Designing a minibinder against Treponema PtsN

The binder covers a mixed surface on PtsN, a PTS IIA-like nitrogen-regulatory protein from Treponema. Hydrophobic side chains from the target's loops, strands and one helix offer a greasy patch, accompanied by lysines, arginines and glutamates. The binder is a 63-residue helical protein that lays its third helix across this surface, with its second helix alongside.

Target sequence: MILGQVFDPKSVNISLESTDKDEVFEELVESLVAVQPGLNRAEALAAVQEREAKLSTGIGRGVAVPHGICSGVSGVKGAIGISRGGIEYDSLDKAPVRIIFMLLSGRDECEYHLQVIKRLAQILEDPSFVDIILSKTTPQDVYDTLVRFEDAVTAAV

Starting binder: RIPVREEDRREAIREAEELREKVKGDPKAVSIIEEIIQGFSEVEQAANFVLLKGALLWVQDAQ

Here is the predicted structure of the unmutated complex.
Amino acid sequence: MILGQVFDPKSVNISLESTDKDEVFEELVESLVAVQPGLNRAEALAAVQEREAKLSTGIGRGVAVPHGICSGVSGVKGAIGISRGGIEYDSLDKAPVRIIFMLLSGRDECEYHLQVIKRLAQILEDPSFVDIILSKTTPQDVYDTLVRFEDAVTAAV
Amino acid sequence: RIPVREEDRREAIREAEELREKVKGDPKAVSIIEEIIQGFSEVEQAANFVLLKGALLWVQDAQ
């Protein structure tokens, strides 16, 4: 189980108020600050913004994976944001982003970060995942769905 | 379903090989970069390619 430990129901926001990238990053950093003692919100926000500026993390089909390296994190910690109206994100396919998986990683966590990214890629190969996540109405149901899809891809090996 | 452009694949591998040389004294970093290079060689979809490029940038920034 990788994603079930990276994400937490308390850092899932099922109704983002934000309308652009920077607002989304701020909103999701606040979700992570709420559950991660020692996380510096200004450092986290800057790290995500600097990384995003190098290459958009909007990977298509309504999904983005903004991320950054932050000193207040042990391992990899994530927040999930959902915007049903969509965020203008400069995605690969130029479509709005509706699900955001934000990741903050400790400096020495490159290998773990790669494992997290690869697991997300596996889950996203299932074309039903995005629509199923968007159908959920509580943070806990979103989290439980993520774990269920992860269990399915690890069982299929 | 946007495929990876071969020019982009070659450039990504070249960049990863360059970083591998810069960190050759760190076997753990070398191993991670070699995994990313293998990923670049195998990936067919641009979405997954973008994720791998992000992982490479992450390794670079962690140095």

In the starting model, binder L51 sits among target I59, V65, I117 and A121, while binder A47 and V50 also lean on I59. Further along the third helix, binder W58 lies against target I69 and H113, and binder D61 pairs with target K54. From the second helix, binder E35 and I36 meet target L114. All structures here are predicted, and every effect on binding is a computed judgment of the modelled interface, not a measurement. Each variant edits the running best, initially the starting binder.

The first variant combines Q45→S, in the loop before the third helix, with F49→L, inside that helix. Neither original residue has a consistent contact with the target. The pair is predicted to be beneficial and becomes the running best. S45 only grazes target E125, and L49 has no stable partner, but contacts shift elsewhere: binder E35 gains a hydrogen bond to target Q115 and binder N48 meets target A121, while packing on target L92 is lost. The binder may be settling differently, though neither edit can be credited alone.

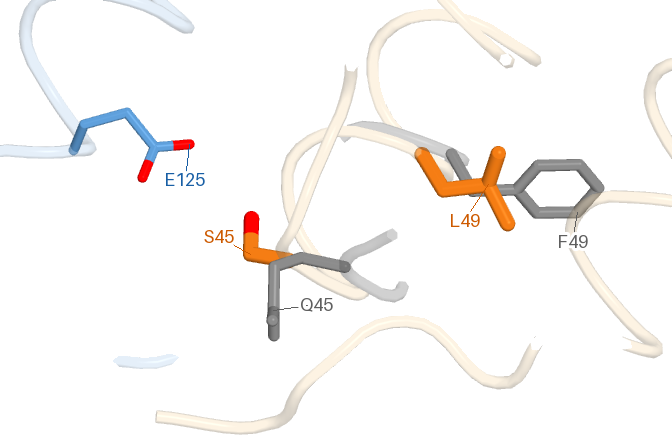
Binder Q45→S and F49→L are shown with target E125, with old side chains in gray, new ones in orange and target residues in blue. Dashes in these pictures mark polar contacts in a single prediction; the description keeps to bonds found in a majority of the models.

N48→Q lengthens a third-helix side chain that rests on target A121 and hydrogen-bonds to its backbone and to target E125. The edit is predicted to be neutral and is not kept. Glutamine retains only the bond to E125, which suggests that the contacts with A121 contribute little.

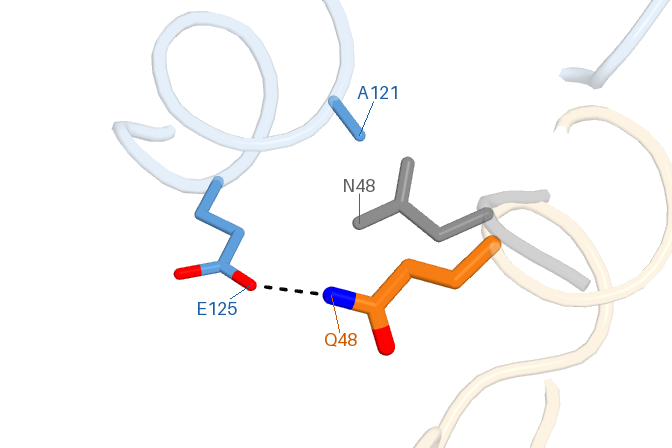
Binder N48→Q is shown beside target A121 and E125.

Next come R1→E and E35→P. Binder R1 brushes target R61 and E125, while E35 rests on target L114, hydrogen-bonds to Q115 and forms a salt bridge with K118, close to the like-charged E111. The variant comes out far behind in the prediction. The binder cannot be placed reliably, so there are no new contacts to read. Proline removes a charge and a helical backbone hydrogen bond, making it a plausible cause, but the charge reversal at position 1 may also matter.

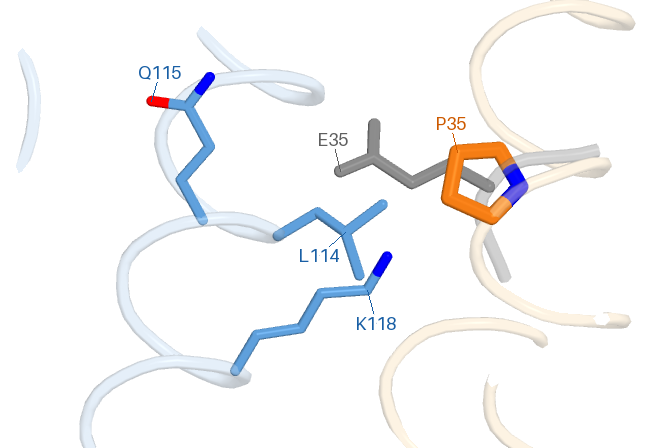
Binder E35→P is shown with target L114, Q115 and K118.

V50→L adds a carbon to a third-helix residue lying against target I59. The modelled interface improves, and the edit joins the running best. Leucine keeps I59 and also reaches target L55, while binder D61 gains a backbone hydrogen bond with target R107. Spanning two hydrophobic loop residues probably buries more nonpolar surface, and leucine generally suits a helix better than valine does.

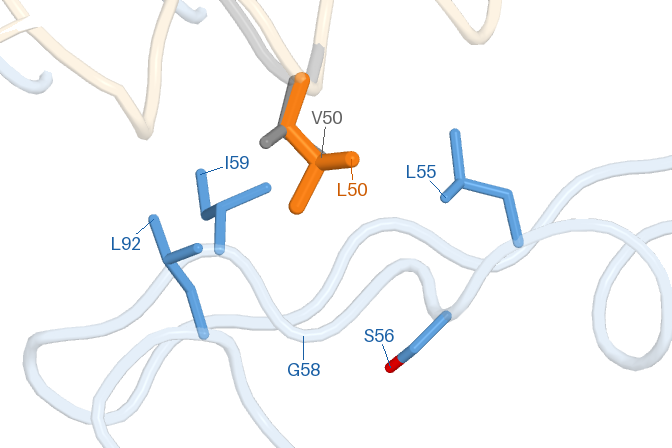
Binder V50→L is shown among target L55, S56, G58, I59 and L92.

A47→F and L50→Y put aromatic rings on successive turns, replacing an alanine that touches target I59 and a leucine that spans target L55 and I59. Together they are computed to be strongly unfavorable. F47 lies against target G60, R61 and L92 instead of I59. Y50 contacts target L55, S56, I59 and L92 and hydrogen-bonds to the S56 backbone, but binder D61 loses its bond with target R107. Despite the added contacts, the combined bulk may disturb how the helix sits.

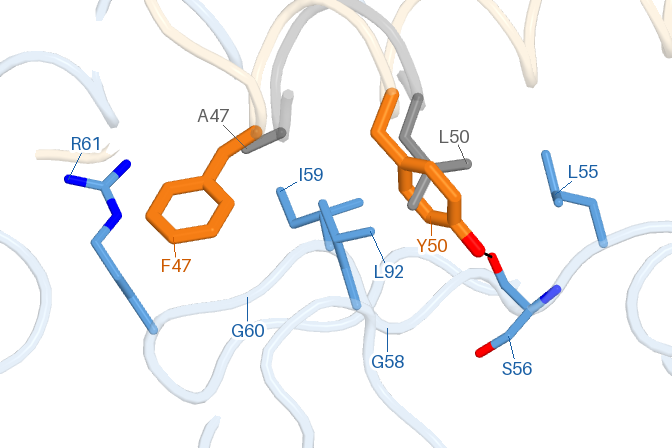
Binder A47→F and L50→Y are shown with target L55, S56, I59, G60, R61 and L92.

E35→M exchanges the glutamate that engages target L114, Q115 and K118 for an uncharged chain of similar length. This edit is predicted to be deleterious. Methionine rests against target E111 and L114 but makes neither the hydrogen bond nor the salt bridge, and binder I32 and D61 lose their respective links to target E111 and R107. Packing apparently cannot replace the carboxylate.

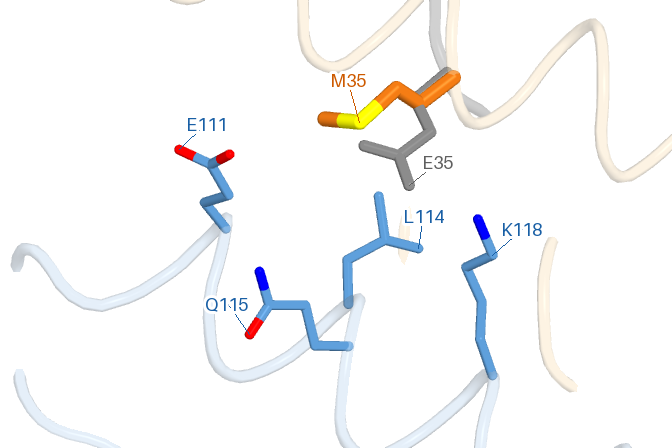
Binder E35→M is shown beside target E111, L114, Q115 and K118.

A47→L and N48→H alter neighbors early in the third helix, where the alanine touches target I59 and the asparagine hydrogen-bonds to target E125. The modelled interface deteriorates sharply. No trustworthy arrangement of the complex emerges, so contacts cannot explain the result. Crowding by leucine is possible, but its effect cannot be separated from that of histidine.

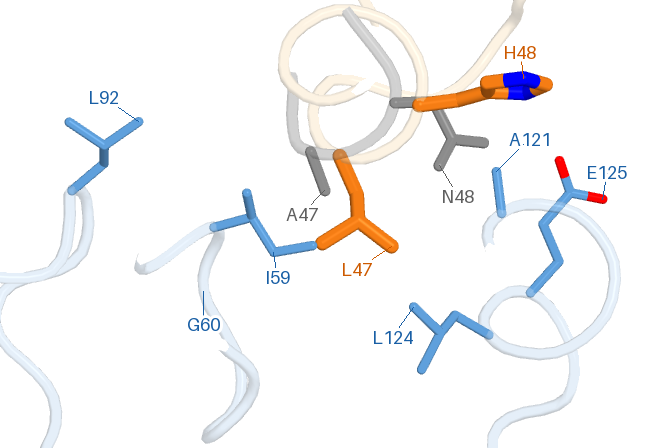
Binder A47→L and N48→H are shown with target I59, G60, L92, A121, L124 and E125.

L51→H changes the mid-helix residue nestled among target I59, V65, I117 and A121. The prediction puts this variant far behind, and leaves the binder's position uncertain. This is a single edit, so the loss belongs to position 51. Histidine's ring nitrogens need hydrogen-bonding partners, and burying them among hydrocarbon side chains is probably costly.

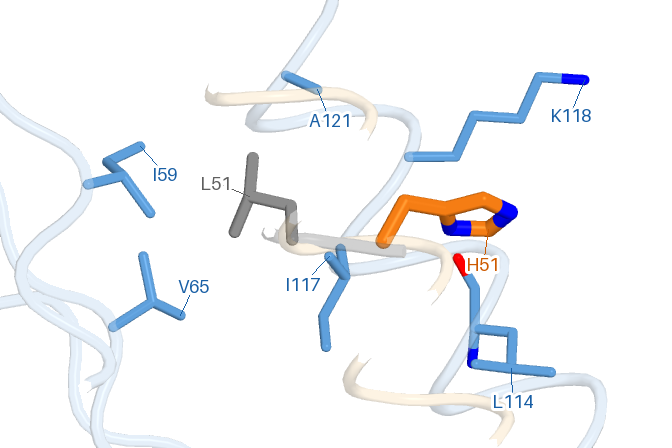
Binder L51→H is shown among target I59, V65, L114, I117, K118 and A121.

E35→W places a large ring where glutamate lies on target L114 and makes polar links to Q115 and K118. It is computed to be highly unfavorable. Tryptophan lies against L114 and K118 without either polar link, and binder D61 again lets go of target R107. As with methionine, the missing carboxylate is a likely cause, perhaps compounded here by size.

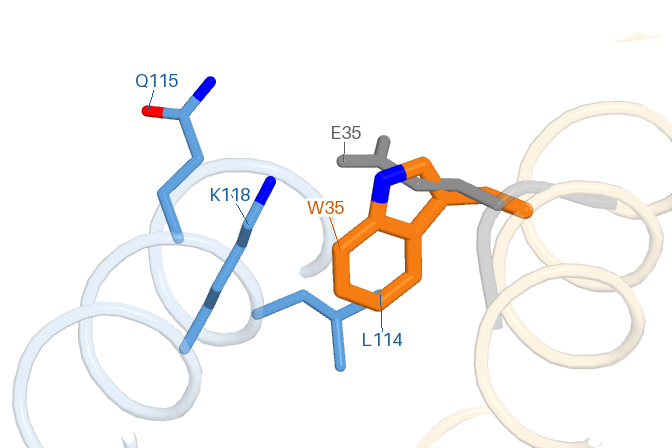
Binder E35→W is shown next to target L114, Q115 and K118.

Another variant introduces two serines, E35→S and G54→S. The glutamate contacts target L114, Q115 and K118, while the glycine, in the third helix, skims target R51 and H67. The pair is predicted to be strongly deleterious. S35 hydrogen-bonds to K118 but gives up the salt bridge and the other contacts, and S54 makes only glancing contact with target R51, T57 and H67. Lost reach and charge at 35, added bulk at 54, or both could be responsible.

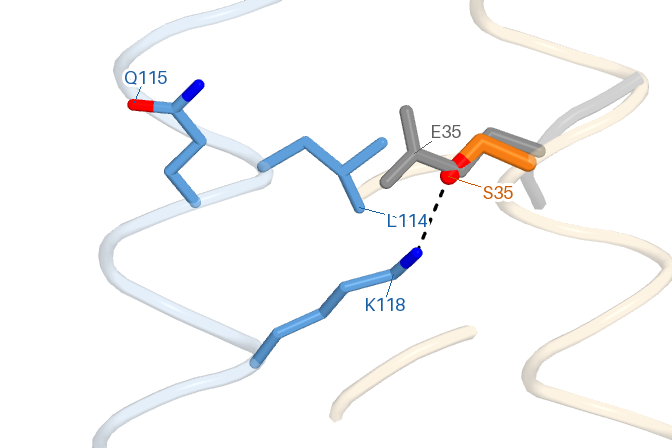
Binder E35→S is shown with target L114, Q115 and K118.

L50→I swaps the leucine touching target L55 and I59 for its isomer. The variant comes out behind in the prediction, so leucine stays. Isoleucine contacts target I59 and L92 but misses L55. Binder L57 also loses target L55, and binder D61 loses its bond with target R107. Both valine and isoleucine branch next to the backbone and fail to engage L55, which suggests that shape matters here as well as hydrophobicity.

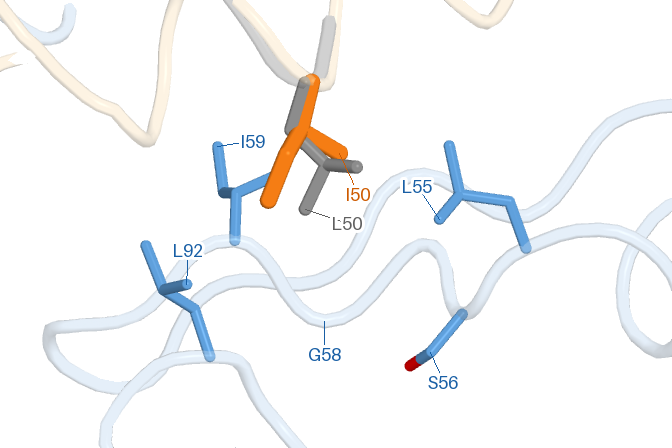
Binder L50→I is shown among target L55, S56, G58, I59 and L92.

W58→H shrinks a ring near the end of the third helix that sits against target I69, S105, C110 and H113. The modelled interface improves greatly, and this variant becomes the running best. Histidine keeps I69, C110 and H113 and adds no new partner, so the contacts alone do not explain the gain. One reading is that this partly polar site accommodates a smaller, more polar side chain more comfortably than tryptophan.

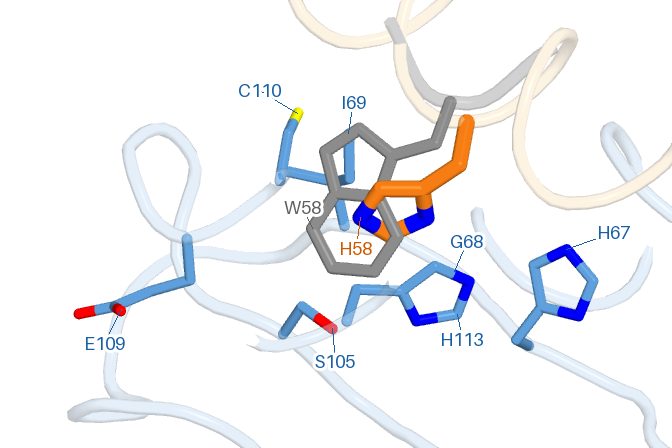
Binder W58→H is shown with target H67, I69, S105, E109, C110 and H113.

S45→P and G54→A change a loop serine with no lasting target contact and a glycine that now makes a backbone hydrogen bond with target H67. The combination is computed to be very unfavorable, and yields no dependable placement of the binder. Even a methyl group might obstruct the close approach at 54, while proline might distort the loop leading into the helix. Either could account for the loss.

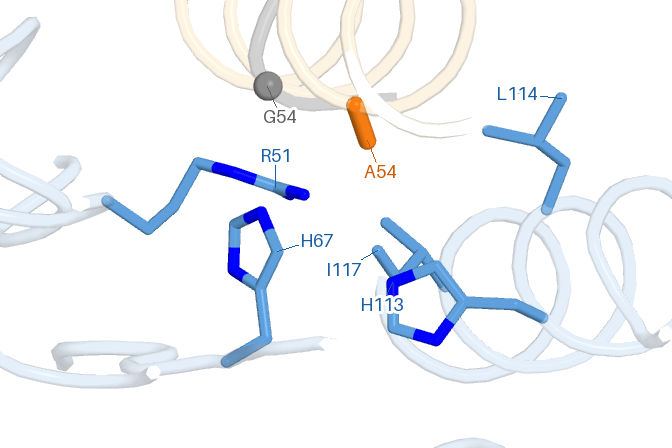
Binder G54→A is shown near target R51, H67, H113, L114 and I117.

E35→P is next paired with D61→N. The glutamate engages target L114, Q115 and K118, and the aspartate has a salt bridge with target K54 and a backbone hydrogen bond with R107. This variant falls far behind in the prediction. P35 scarcely reaches L114 and K118, N61 has only a hydrogen bond to K54, and binder L57 slips off that lysine. Losing both salt bridges is a likely cause, possibly along with helix strain from proline.

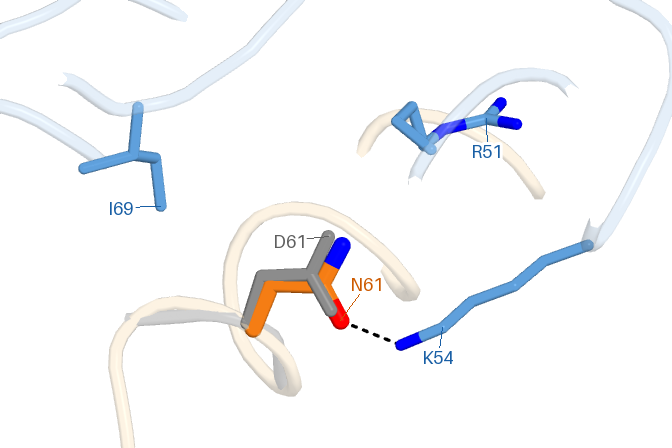
Binder D61→N is shown beside target R51, K54 and I69.

I36→V trims a second-helix residue resting on target L114, while A55→V enlarges a third-helix residue that just brushes target H113 and L114. The modelled interface is essentially unchanged in quality, and neither edit is carried forward. V36 largely withdraws from L114, whereas V55 settles against target L114 and I117. A loss and a gain may cancel, or both may be unimportant.

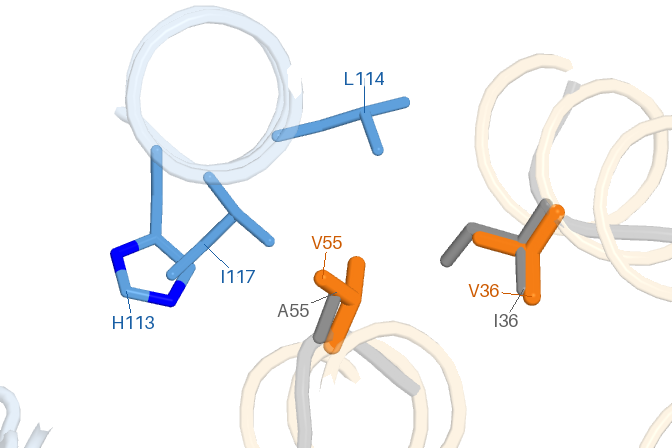
Binder I36→V and A55→V are shown with target H113, L114 and I117.

N48→E puts an acid in place of the asparagine that hydrogen-bonds to target E125. It comes out level in the prediction, and the running best keeps asparagine. The hydrogen bond gives way to two nearby negative charges, so the contacts would suggest a penalty. Water may screen the pair, and the original bond is probably worth little.

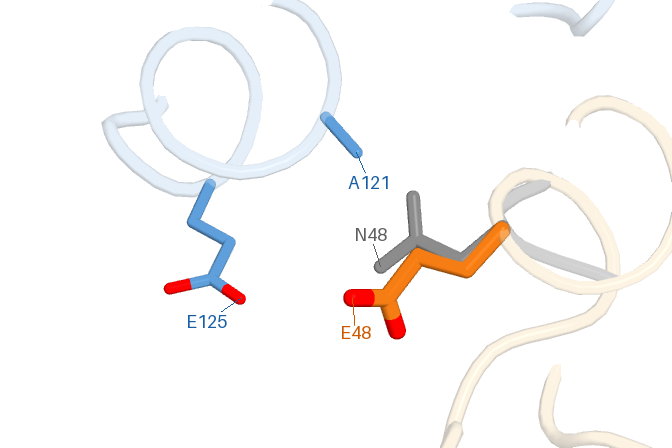
Binder N48→E is shown next to target A121 and E125.

H58→Q replaces the ring lying against target I69, C110 and H113 with a flexible amide. The edit is predicted to be neutral, so histidine remains. Glutamine loses C110 but still touches I69 and H113, and it hydrogen-bonds to target S105 and H113. This fits the idea that the site favors moderate size and some polarity without requiring a ring.

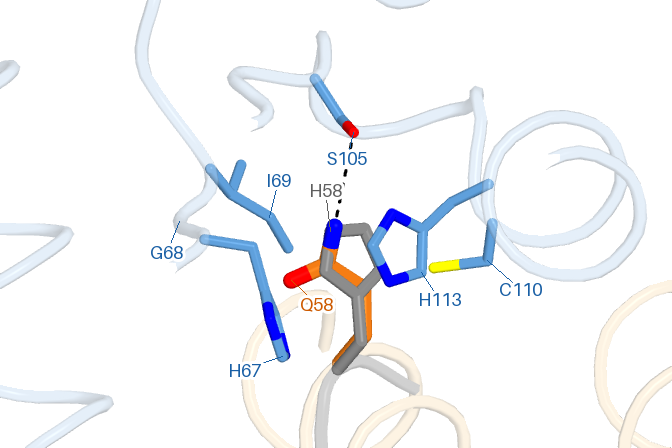
Binder H58→Q is shown among target H67, G68, I69, S105, C110 and H113.

A47→F, this time alone, enlarges the alanine that touches target I59. The modelled interface deteriorates. Phenylalanine contacts target I59, G60, R61 and L92, and binder L50 picks up L92, but binder A46 loses that residue and binder L57 loses target K54. The ring may displace its neighbors, consistent with the poor showing of both earlier variants that enlarge position 47.

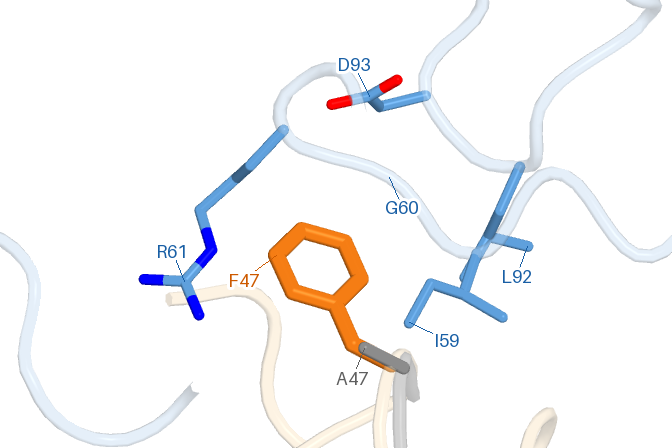
Binder A47→F is shown with target I59, G60, R61, L92 and D93.

The best design overall carries Q45→S, F49→L, V50→L and W58→H. It comes out far ahead of the starting binder in the prediction, and its interface is modelled with confidence.

Final binder: RIPVREEDRREAIREAEELREKVKGDPKAVSIIEEIIQGFSEVESAANLLLLKGALLHVQDAQ

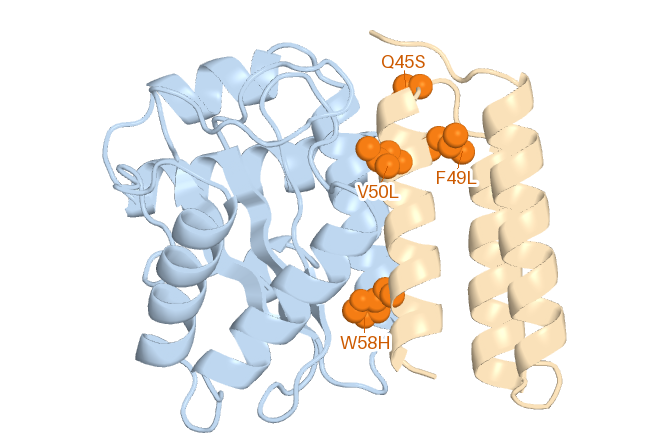
The final complex is shown with the target in pale blue, the binder in pale orange and the side chains that differ from the start as orange spheres.

Against this surface of PtsN, the predictions favor a helix with a closely fitted hydrophobic center. Binder position 51 is well served by leucine among target I59, V65, I117 and A121, and position 50 by leucine spanning target L55 and I59. Position 47 does best as a small alanine. At 58, histidine or glutamine suits the site around target I69 and H113 better than tryptophan. Glycine at 54 and serine at 45 with leucine at 49 are worth retaining, although the evidence comes only from paired edits.

Around that center, the predictions favor acids facing the target's lysines: binder E35 with target K118 and Q115 and, less certainly, binder D61 with target K54. Position 48 accepts asparagine, glutamine or glutamate. The changes to avoid are histidine in the hydrophobic site at 51, branching next to the backbone at 50, added bulk at 47 and loss of the carboxylate at 35, even when the new side chain touches more of the target.